# Side-chain substitutions in an antibody Fv against the minor curlin subunit

The target is the bacterial minor curlin subunit: MGQVGTDNSARVRQEGSKLLSVISQEGGNNRAKVDQAGNYNFAYIEQTGNANDASISQSAYGNSAAIIQKGSGNKANITQYGTQKTAVVVQKQSHMAIRVTQR

The starting Fv, numbered sequentially along each chain, is: VH: QVQLQQSGAELARPGASVKLSCKATGYMSLFDFIQWVKQRPGQGMEWIGAIIPAFGYTRYTQKFKGKATLTADKSSSTAFMQLRSLASEDSAVYYCARQNFFGPDNSIAYWGQGTTLTVSS VL: QAVVTQESALTTSPGETVTLTCRSSTGAVTDDDDANWVQEKPDHLFTGLIGGTSNRAPGVPARFSGSLIGDKAALTITGAQTEDEAIYFCALSFNYRLVFGGGTKLTVL

Predicted complex (target, then binder):
């Protein structure tokens, strides 16, 4: 995890093997949460700005997810239940919200 | 089908730096690794490091920390390896290869043609 | 650092079954080591055959199979063909770092 700024928070929980999570936060009051279970899952969160909220939840195996937020007050949630799923969310404005669920 | 095209042969003096390139064409996942490997005659294959170009995530063998720097340019689908403080032992053929580590087979299926580096005093 | 060891050379004949092995200095090879098999043909033509111990890369003939045998990873060629004459490298992954073996030169006579 790499953090620059104030009051950013990140939490990573991993249960399984060959799980990779990368979190990069720059700015203030950004929140990032990664919950990975299973095997061969990759999660990437990049937050630049303020008060962005990102959550990635992965299970099973072979799933890849990225959330890139460059603005303020953005919210993104990716949940992957299946296998070999790929999801990328890019929010380059403010106060955008999206929820992606892949089964 | 993915192809990896590497830059041409390099001749360098000791102490110099060189930047090798590896351009991917065809379909690639944003989550693929580009692996970098050194091959010297009689010394087999030596893993240098890897990069996930879309995110700039890198890993290196301890031996190559400080020697090699892996970067990528997303707009040109090109990965780069810079080798610094060149010495004679850096003379080798250098390969890039694509691995779909998180994909269905984990294989290192596609390889570049190699770049020959000669460091001569 | 782990050392990955392969037979230096093996000879087989067309139609025969041959098995190449890949040993780790750190202990038994398991599925967590992500054994990879790569073929080098003349003029430095490299092609990936197997990843994740047993998963064939796209387009790889079914005569190539990967497995674990005892404490080693194995590449089996069932019904070897003359074009299978090549050098075969295995690679194991330790915490996202690859370690290559020395390669096995397979001769098909």
């Amino acid at each position: 995890m790499g953090q620059v700024g104030t009051d950013n928070s990140a939490r990573v929980r991993q249960e399984g093997s060959k799980l990779l999570s990368v979190i990069s936060q720059e700015g203030g009051n950004n929140r990032a949460k990664v919950d990975q279970a299973g095997n061969y899952n990759f999660a990437y969160i990049e937050q630049t700005g303020n008060a962005n909220d990102a959550s990635i939840s992965q299970s099973a195996y072979g799933n890849s997810a990225a959330i890139i937020q460059k603005g303020s007050g953005n919210k993104a949630n990716i949940t992957q239940y299946g296998t070999q799923k790929t999801a990328v969310v890019v929010q380059k404005q403010s106060h955008m919200a999206i929820r992606v669920t892949q089964r | 089908q993915v192809q990896l095209q590497q830059s041409g042969a390099e001749l360098a003096r000791p102490g110099a730096s060189v930047k090798l390139s590896c351009k991917a064409t065809g379909y690639m996942s944003l989550f693929d690794f580009i692996q970098w490997v050194k091959q010297r005659p009689g010394q087999g294959m030596e893993w240098i490091g890897a990069i996930i170009p879309a995110f700039g995530y890198t890993r290196y063998t301890q031996k190559f920390k400080g020697k090699a720097t892996l970067t990528a340019d997303k707009s040109s689908s090109t990965a780069f390896m810079q080798l610094r403080s060149l010495a004679s032992e850096d003379s080798a053929v250098y390969y890039c290869a694509r691995q779909n580590f998180f994909g269905p087979d984990n294989s290192i299926a596609y390889w570049g043609q190699g770049t020959t580096l000669t460091v001569s005093s | 650092q782990a050392v990955v060891t392969q037979e230096s050379a093996l000879t087989t004949s067309p139609g025969e079954t041959v098995t190449l092995t890949c040993r780790s200095s750190t202990g038994a090879v398991t599925d967590d080591d992500d054994a990879n098999w790569v073929q080098e043909k003349p003029d430095h033509l490299f092609t990936g055959l197997i990843g994740g111990t047993s998963n064939r890369a796209p387009g790889v003939p079914a005569r190539f199979s990967g497995s674990l045998i005892g404490d080693k990873a194995a590449l089996t060629i069932t019904g070897a063909q003359t074009e299978d004459e090549a050098i075969y490298f295995c690679a194991l992954s330790f915490n996202y770092r690859l370690v290559f073996g020395g390669g096995t030169k397979l001769t098909v006579l």

All structures and binding outcomes here are computed predictions rather than measurements.

1. With the heavy-chain substitutions H:P53I, H:F101P and H:P104R, the Fv is predicted to bind much more strongly. In CDR-H3, proline only grazes target Y40, against which H:F101 packed (target residues carry no prefix). H:53 makes no steady contact before or after, H:104 still just brushes Q84, and some contacts elsewhere disappear. The contacts do not explain the gain. This variant becomes the parent sequence.

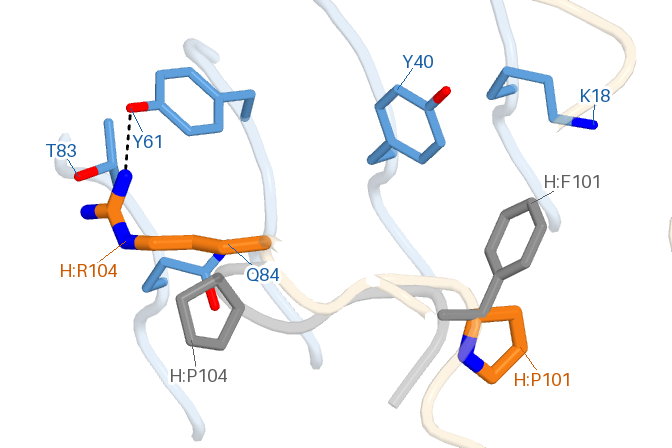
H:F101P and H:P104R are shown with old side chains gray, new ones orange, and target K18, Y40, Y61 and Q84 blue. In every panel, a dashed line is a polar contact in that particular model; only those that persist from model to model count as bonds in the text.

2. Against the parent sequence, the H:F55E, H:P101R variant is predicted to bind far more weakly. In the parent, H:F55 of CDR-H2 rests on Y44, A66 and I68, while H:P101 grazes Y40. The variant cannot be placed reliably, but a carboxylate plausibly suits that hydrophobic patch poorly.

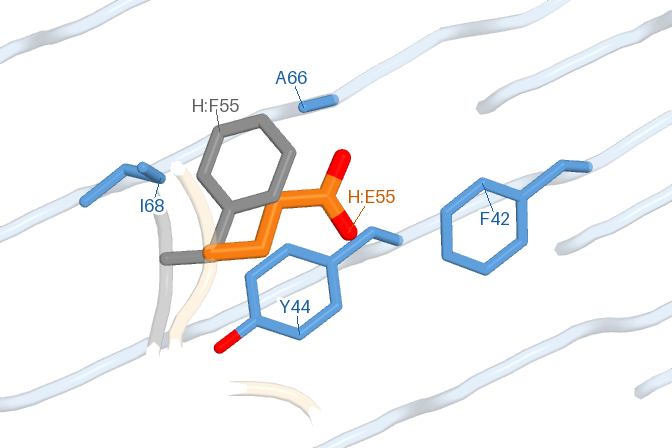
H:F55E is overlaid on the parent's pose beside F42, Y44, A66 and I68.

3. According to the model, H:F31Y with H:F55V likely diminishes binding greatly. H:F31 of CDR-H1 lies across the strand residues F42, S64, A65, A66, T86 and V88; tyrosine keeps only F42 and S64. Valine at H:55 trades A66 and I68 for F42, the pose shifts, and H:F102 leaves L20 and F42. Either substitution could be disrupting the packing.

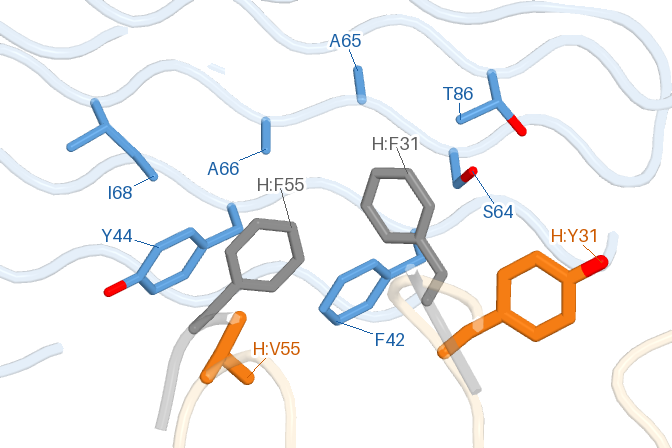
H:F31Y and H:F55V appear with F42, Y44, S64, A66 and I68.

4. The takeaway for H:F31N with light-chain L:S93Y and L:Y96Q is that predicted binding deteriorates sharply. Asparagine hydrogen-bonds to S64 but packs only against F42. In CDR-L3, L:93 loses a faint touch on K18, and L:96 gives up its K18 backbone hydrogen bond and its packing on K18 and L20. A new polar contact apparently cannot repay the lost aromatic surface.

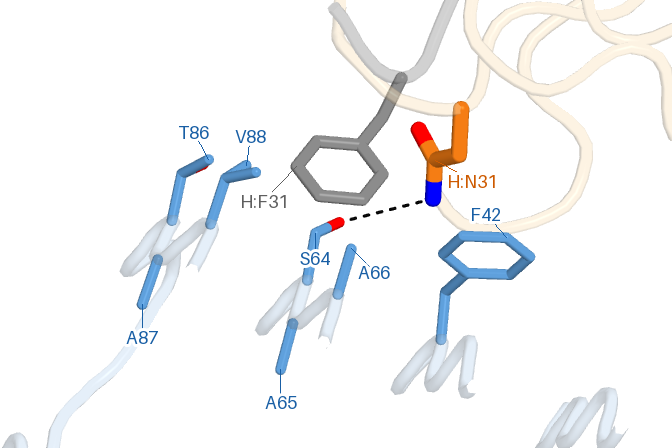
H:F31N is shown among F42, S64, A65, A66, T86 and V88.

5. When H:L30V and H:F102N are applied, binding is expected to weaken. Either residue at H:30 merely brushes V88. Asparagine at H:102 retains Y40 and F42 but loses L20, suggesting that a larger, nonpolar side chain is needed to span this surface.

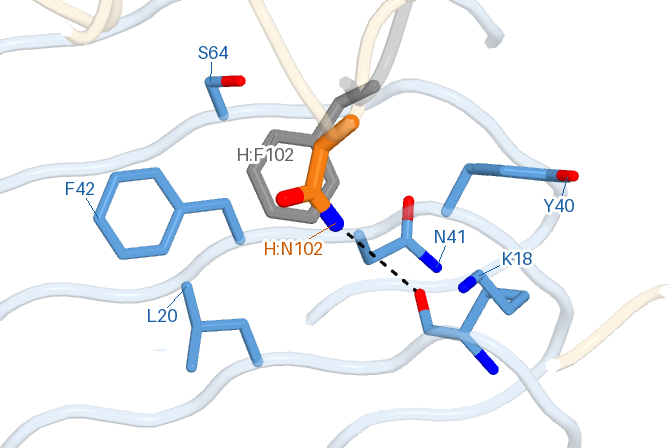
H:F102N is shown beside L20, Y40 and F42.

6. If the parent sequence receives H:F31Y and H:R104G, it is predicted to bind much less strongly. Tyrosine holds only F42, and glycine loses the slight touch on Q84. The Fv shifts, and L:D34 loses both its K18 salt bridge and its hold on Y40. The added hydroxyl may be hard to accommodate where phenylalanine sat.

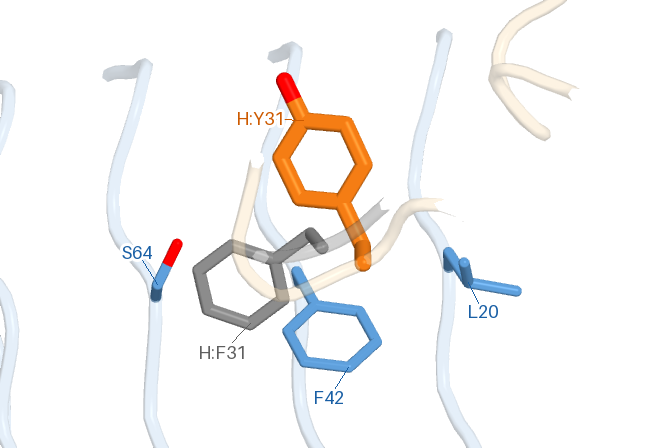
H:F31Y appears with L20, F42 and S64, the parent overlaid on the new pose.

7. Compared with the parent sequence, the H:F31V, H:F55K, L:D32N variant has far weaker computed binding. The parent's two rings cover the target's strands, and L:D32 makes a backbone hydrogen bond to K18. No dependable pose emerges, so the cost of shrinking one ring to valine and exchanging the other for a charge can only be inferred.

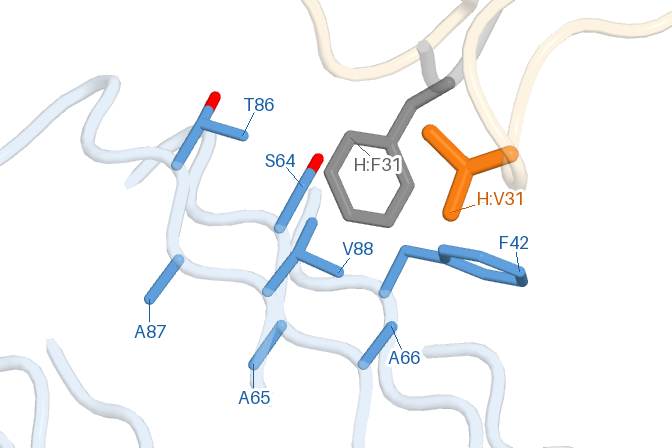
H:F31V is drawn with F42, S64, A65, A66, T86 and V88.

8. The model indicates that H:F55M with H:F102W likely reduces binding substantially. Methionine keeps Y44 and gains F42 but releases A66 and I68. Tryptophan retains L20, Y40 and F42, while H:F31 loses V88. Both replacements are hydrophobic, so shape probably matters as well.

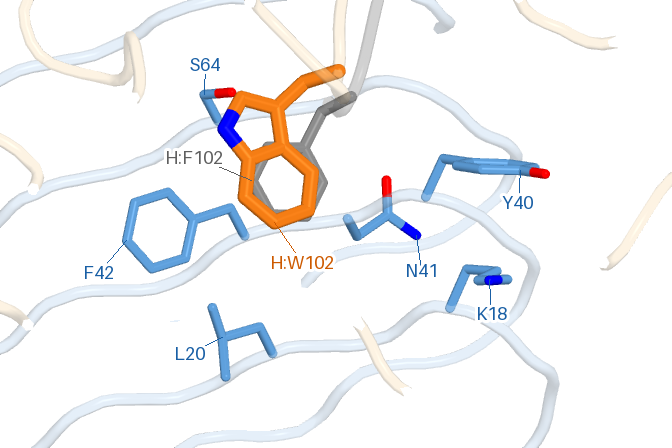
H:F102W is shown with L20, Y40 and F42.

9. For H:P101I with L:D34R, the upshot is that predicted binding deteriorates. Isoleucine loses proline's marginal Y40 contact. In CDR-L1, arginine still lies against Y40 and hydrogen-bonds to Y61, but forfeits aspartate's K18 salt bridge and Y40 hydrogen bond. Reversing the charge that paired with a lysine is a plausible cause.

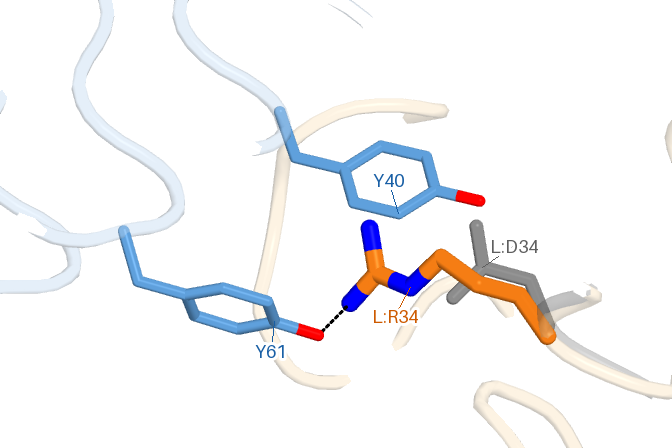
L:D34R appears with Y40 and Y61, the parent overlaid on the new pose.

10. When H:F31Y and H:G103T are introduced, binding is expected to weaken greatly. Tyrosine retains F42, S64 and T86 but loses A65, A66 and V88. H:103 exchanges a faint touch on Q84 for one on Y40, and H:R104 replaces H:F102 against Y40. Lost nonpolar packing at H:31 seems the likelier cause.

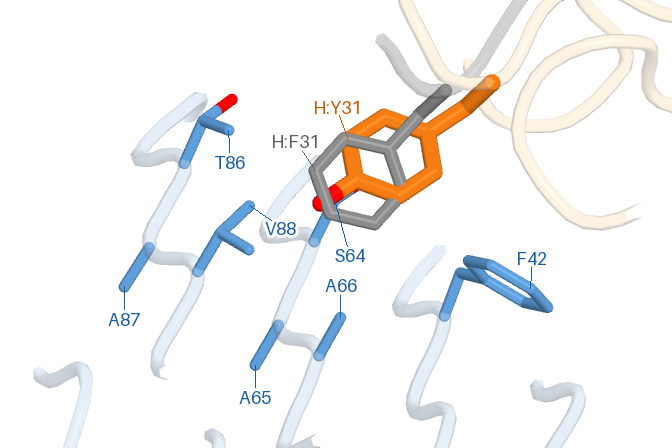
H:F31Y is shown among F42, S64, A65, A66, T86 and V88.

11. With H:F31Y and L:Y96R, the Fv is predicted to bind much less strongly. Its placement is too uncertain to give new contacts. Besides altering the H:31 ring, the variant puts a positive charge where L:Y96 lay against K18 and L20, which could repel the lysine.

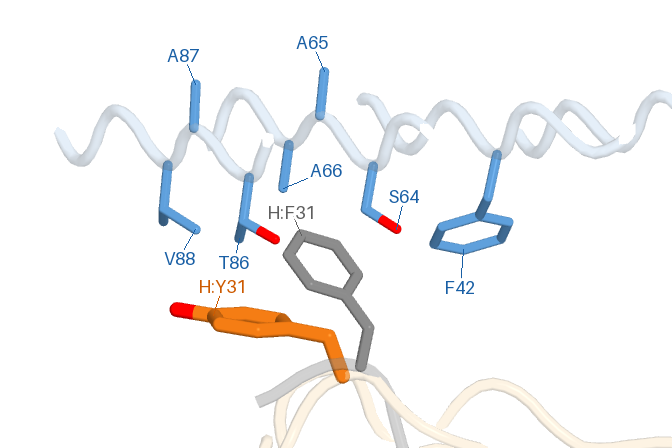
H:F31Y is drawn beside F42, S64, A65, A66, T86 and V88.

12. Relative to the parent sequence, the H:P101R, L:Y96F variant is modelled to bind more weakly. Arginine, like proline, only skims Y40. Phenylalanine packs against K18, L19 and L20 but lacks the hydroxyl to bond with the K18 backbone. The L:D34 salt bridge and the H:F55 contact with I68 also disappear. The hydroxyl may help seat the light chain around K18.

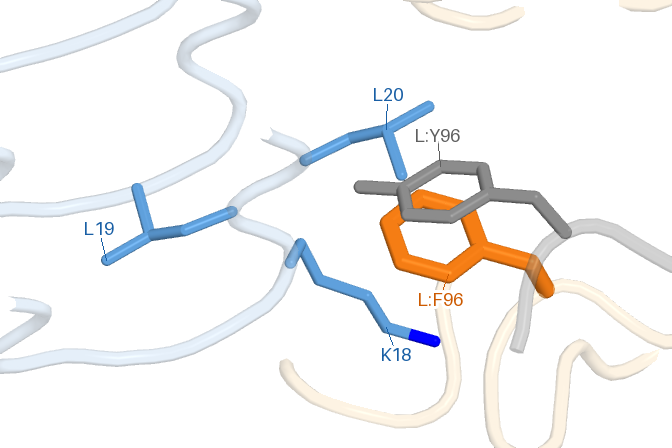
L:Y96F is shown with K18, L19 and L20.

13. According to the model, H:A54S with H:G103T likely enhances binding. H:54 has no steady contact either way. Where glycine just brushed Q84, threonine hydrogen-bonds to the loop residues Y61 and Q84. H:R104 adds a backbone hydrogen bond to Y61 and takes over Y40 from H:F102, while H:Y57 gains F42. These polar links, absent when threonine accompanied H:F31Y in variant 10, plausibly explain the gain. This variant becomes the parent sequence.

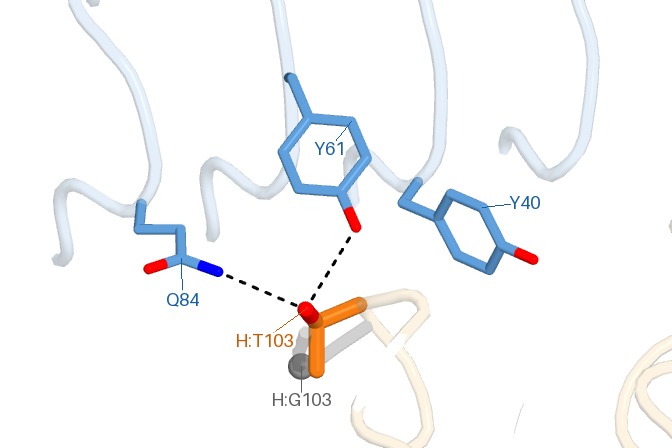
H:G103T is shown with Y40, Y61 and Q84.

14. The takeaway for H:F31T with H:F102Y is that computed binding falls steeply. Tyrosine preserves the H:102 contacts with L20 and F42, but threonine at H:31 keeps only F42. H:Y57 also leaves F42 and Y44, and H:T103 loses its Y61 bond. Threonine is probably too small to replace the ring.

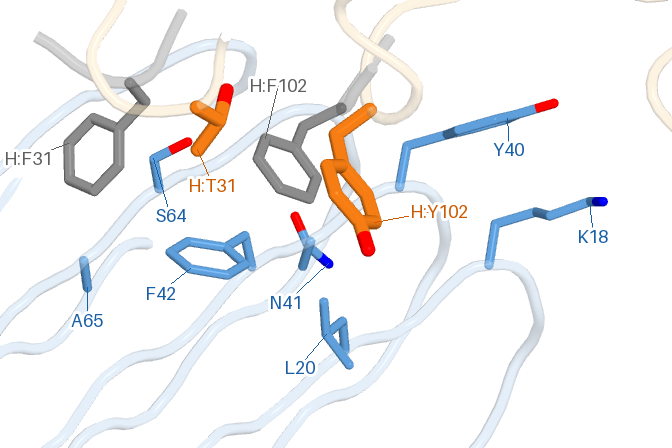
H:F31T and H:F102Y appear with L20, Y40, F42, S64 and A65.

15. When H:L30E, H:T103S and H:R104F are applied, binding is expected to weaken. Glutamate packs against V88, which leucine only brushed. Serine loses threonine's hydrogen bonds, and phenylalanine abandons Y40 and Y61 for packing and a backbone bond at Q84. New H:F102 contacts apparently do not compensate. Threonine's methyl group may orient its hydroxyl, although the neighbouring substitution confounds that reading.

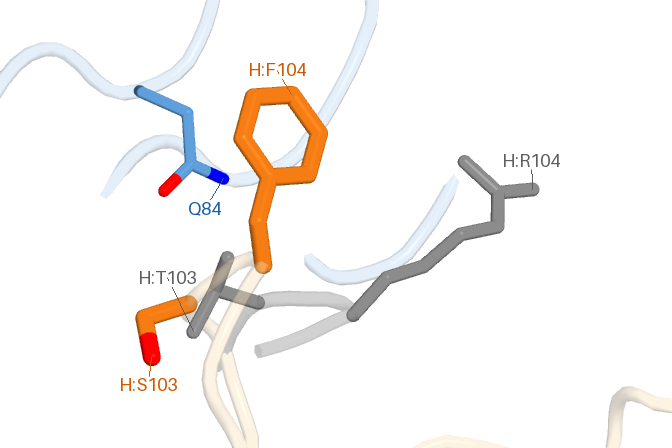
H:R104F and H:T103S appear with Q84, the parent overlaid on the new pose.

16. If the parent sequence receives H:T58S and H:P101A, it is predicted to bind more strongly. H:58 in CDR-H2 makes no steady contact before or after, and alanine grazes Y40 as proline did. L:D32 gains a hydrogen bond to S17, but the substituted residues' own contacts offer no explanation. Both substitutions join the parent sequence.

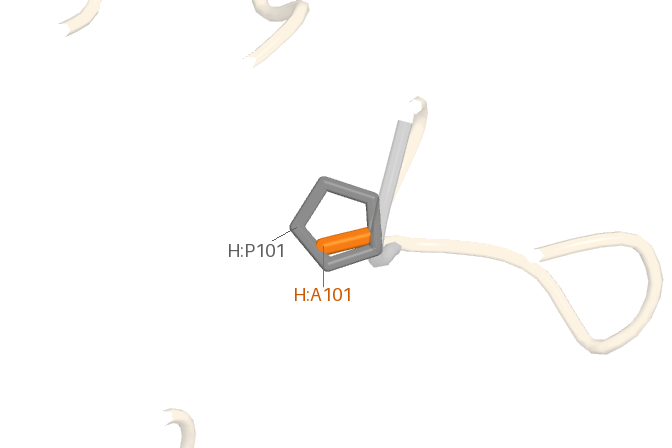
H:P101A is shown with no target residue near enough to draw.

17. Against the parent sequence, the H:R104S, L:D32L variant is predicted to bind more weakly. Serine preserves the Y40 packing and backbone bond to Y61, and adds a further Y61 hydrogen bond. Leucine keeps the backbone bond to K18 but no longer packs there, and meets S17 without a hydrogen bond. This polar loop may prefer aspartate, though losing arginine could also contribute.

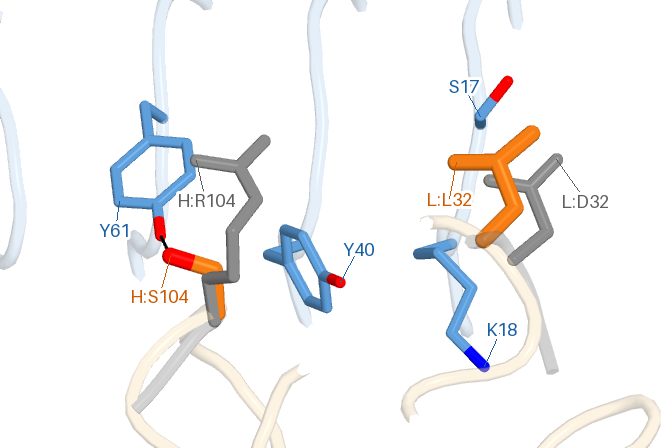
H:R104S and L:D32L appear with S17, K18, Y40 and Y61.

The best design is variant 16, which carries H:P53I, H:A54S, H:T58S, H:F101A, H:G103T and H:P104R and is predicted to bind far more strongly than the starting Fv.

Its sequence is: VH: QVQLQQSGAELARPGASVKLSCKATGYMSLFDFIQWVKQRPGQGMEWIGAIIISFGYSRYTQKFKGKATLTADKSSSTAFMQLRSLASEDSAVYYCARQNAFTRDNSIAYWGQGTTLTVSS VL: QAVVTQESALTTSPGETVTLTCRSSTGAVTDDDDANWVQEKPDHLFTGLIGGTSNRAPGVPARFSGSLIGDKAALTITGAQTEDEAIYFCALSFNYRLVFGGGTKLTVL

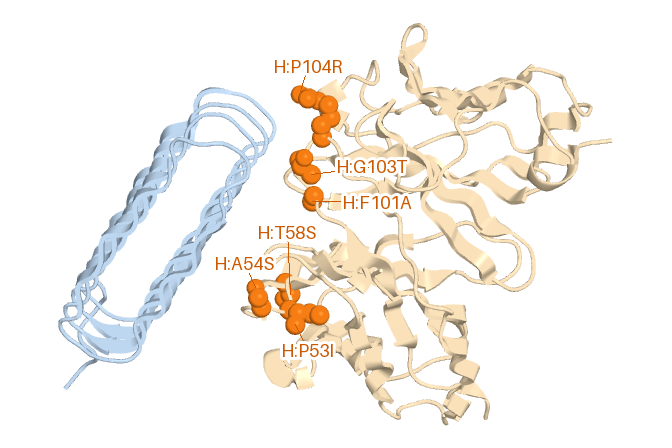
The final complex has the target pale blue, the binder pale orange, and side chains that differ from the start as orange spheres.

The predictions favor aromatic packing on the target's strands: H:F31 over F42, S64 to A66, T86 and V88; H:F55 over Y44, A66 and I68; and H:F102 over L20 and F42, supported by H:I52 and H:Y57. At the target's loops they favor polar partners. Acidic L:D32 and L:D34 and the hydroxyl of L:Y96 surround K18, H:T103 bonds to Y61 and Q84, and H:R104 meets Y40 and Y61. H:101 needs no ring.

The predictions most strongly disfavor replacing H:F31, even with tyrosine, or putting a charged or aliphatic residue at H:55. They also argue against changing H:F102, removing hydrogen bonds around S17 and K18, or placing positive charge near K18. Because every variant combines substitutions, these preferences for individual positions remain inferences.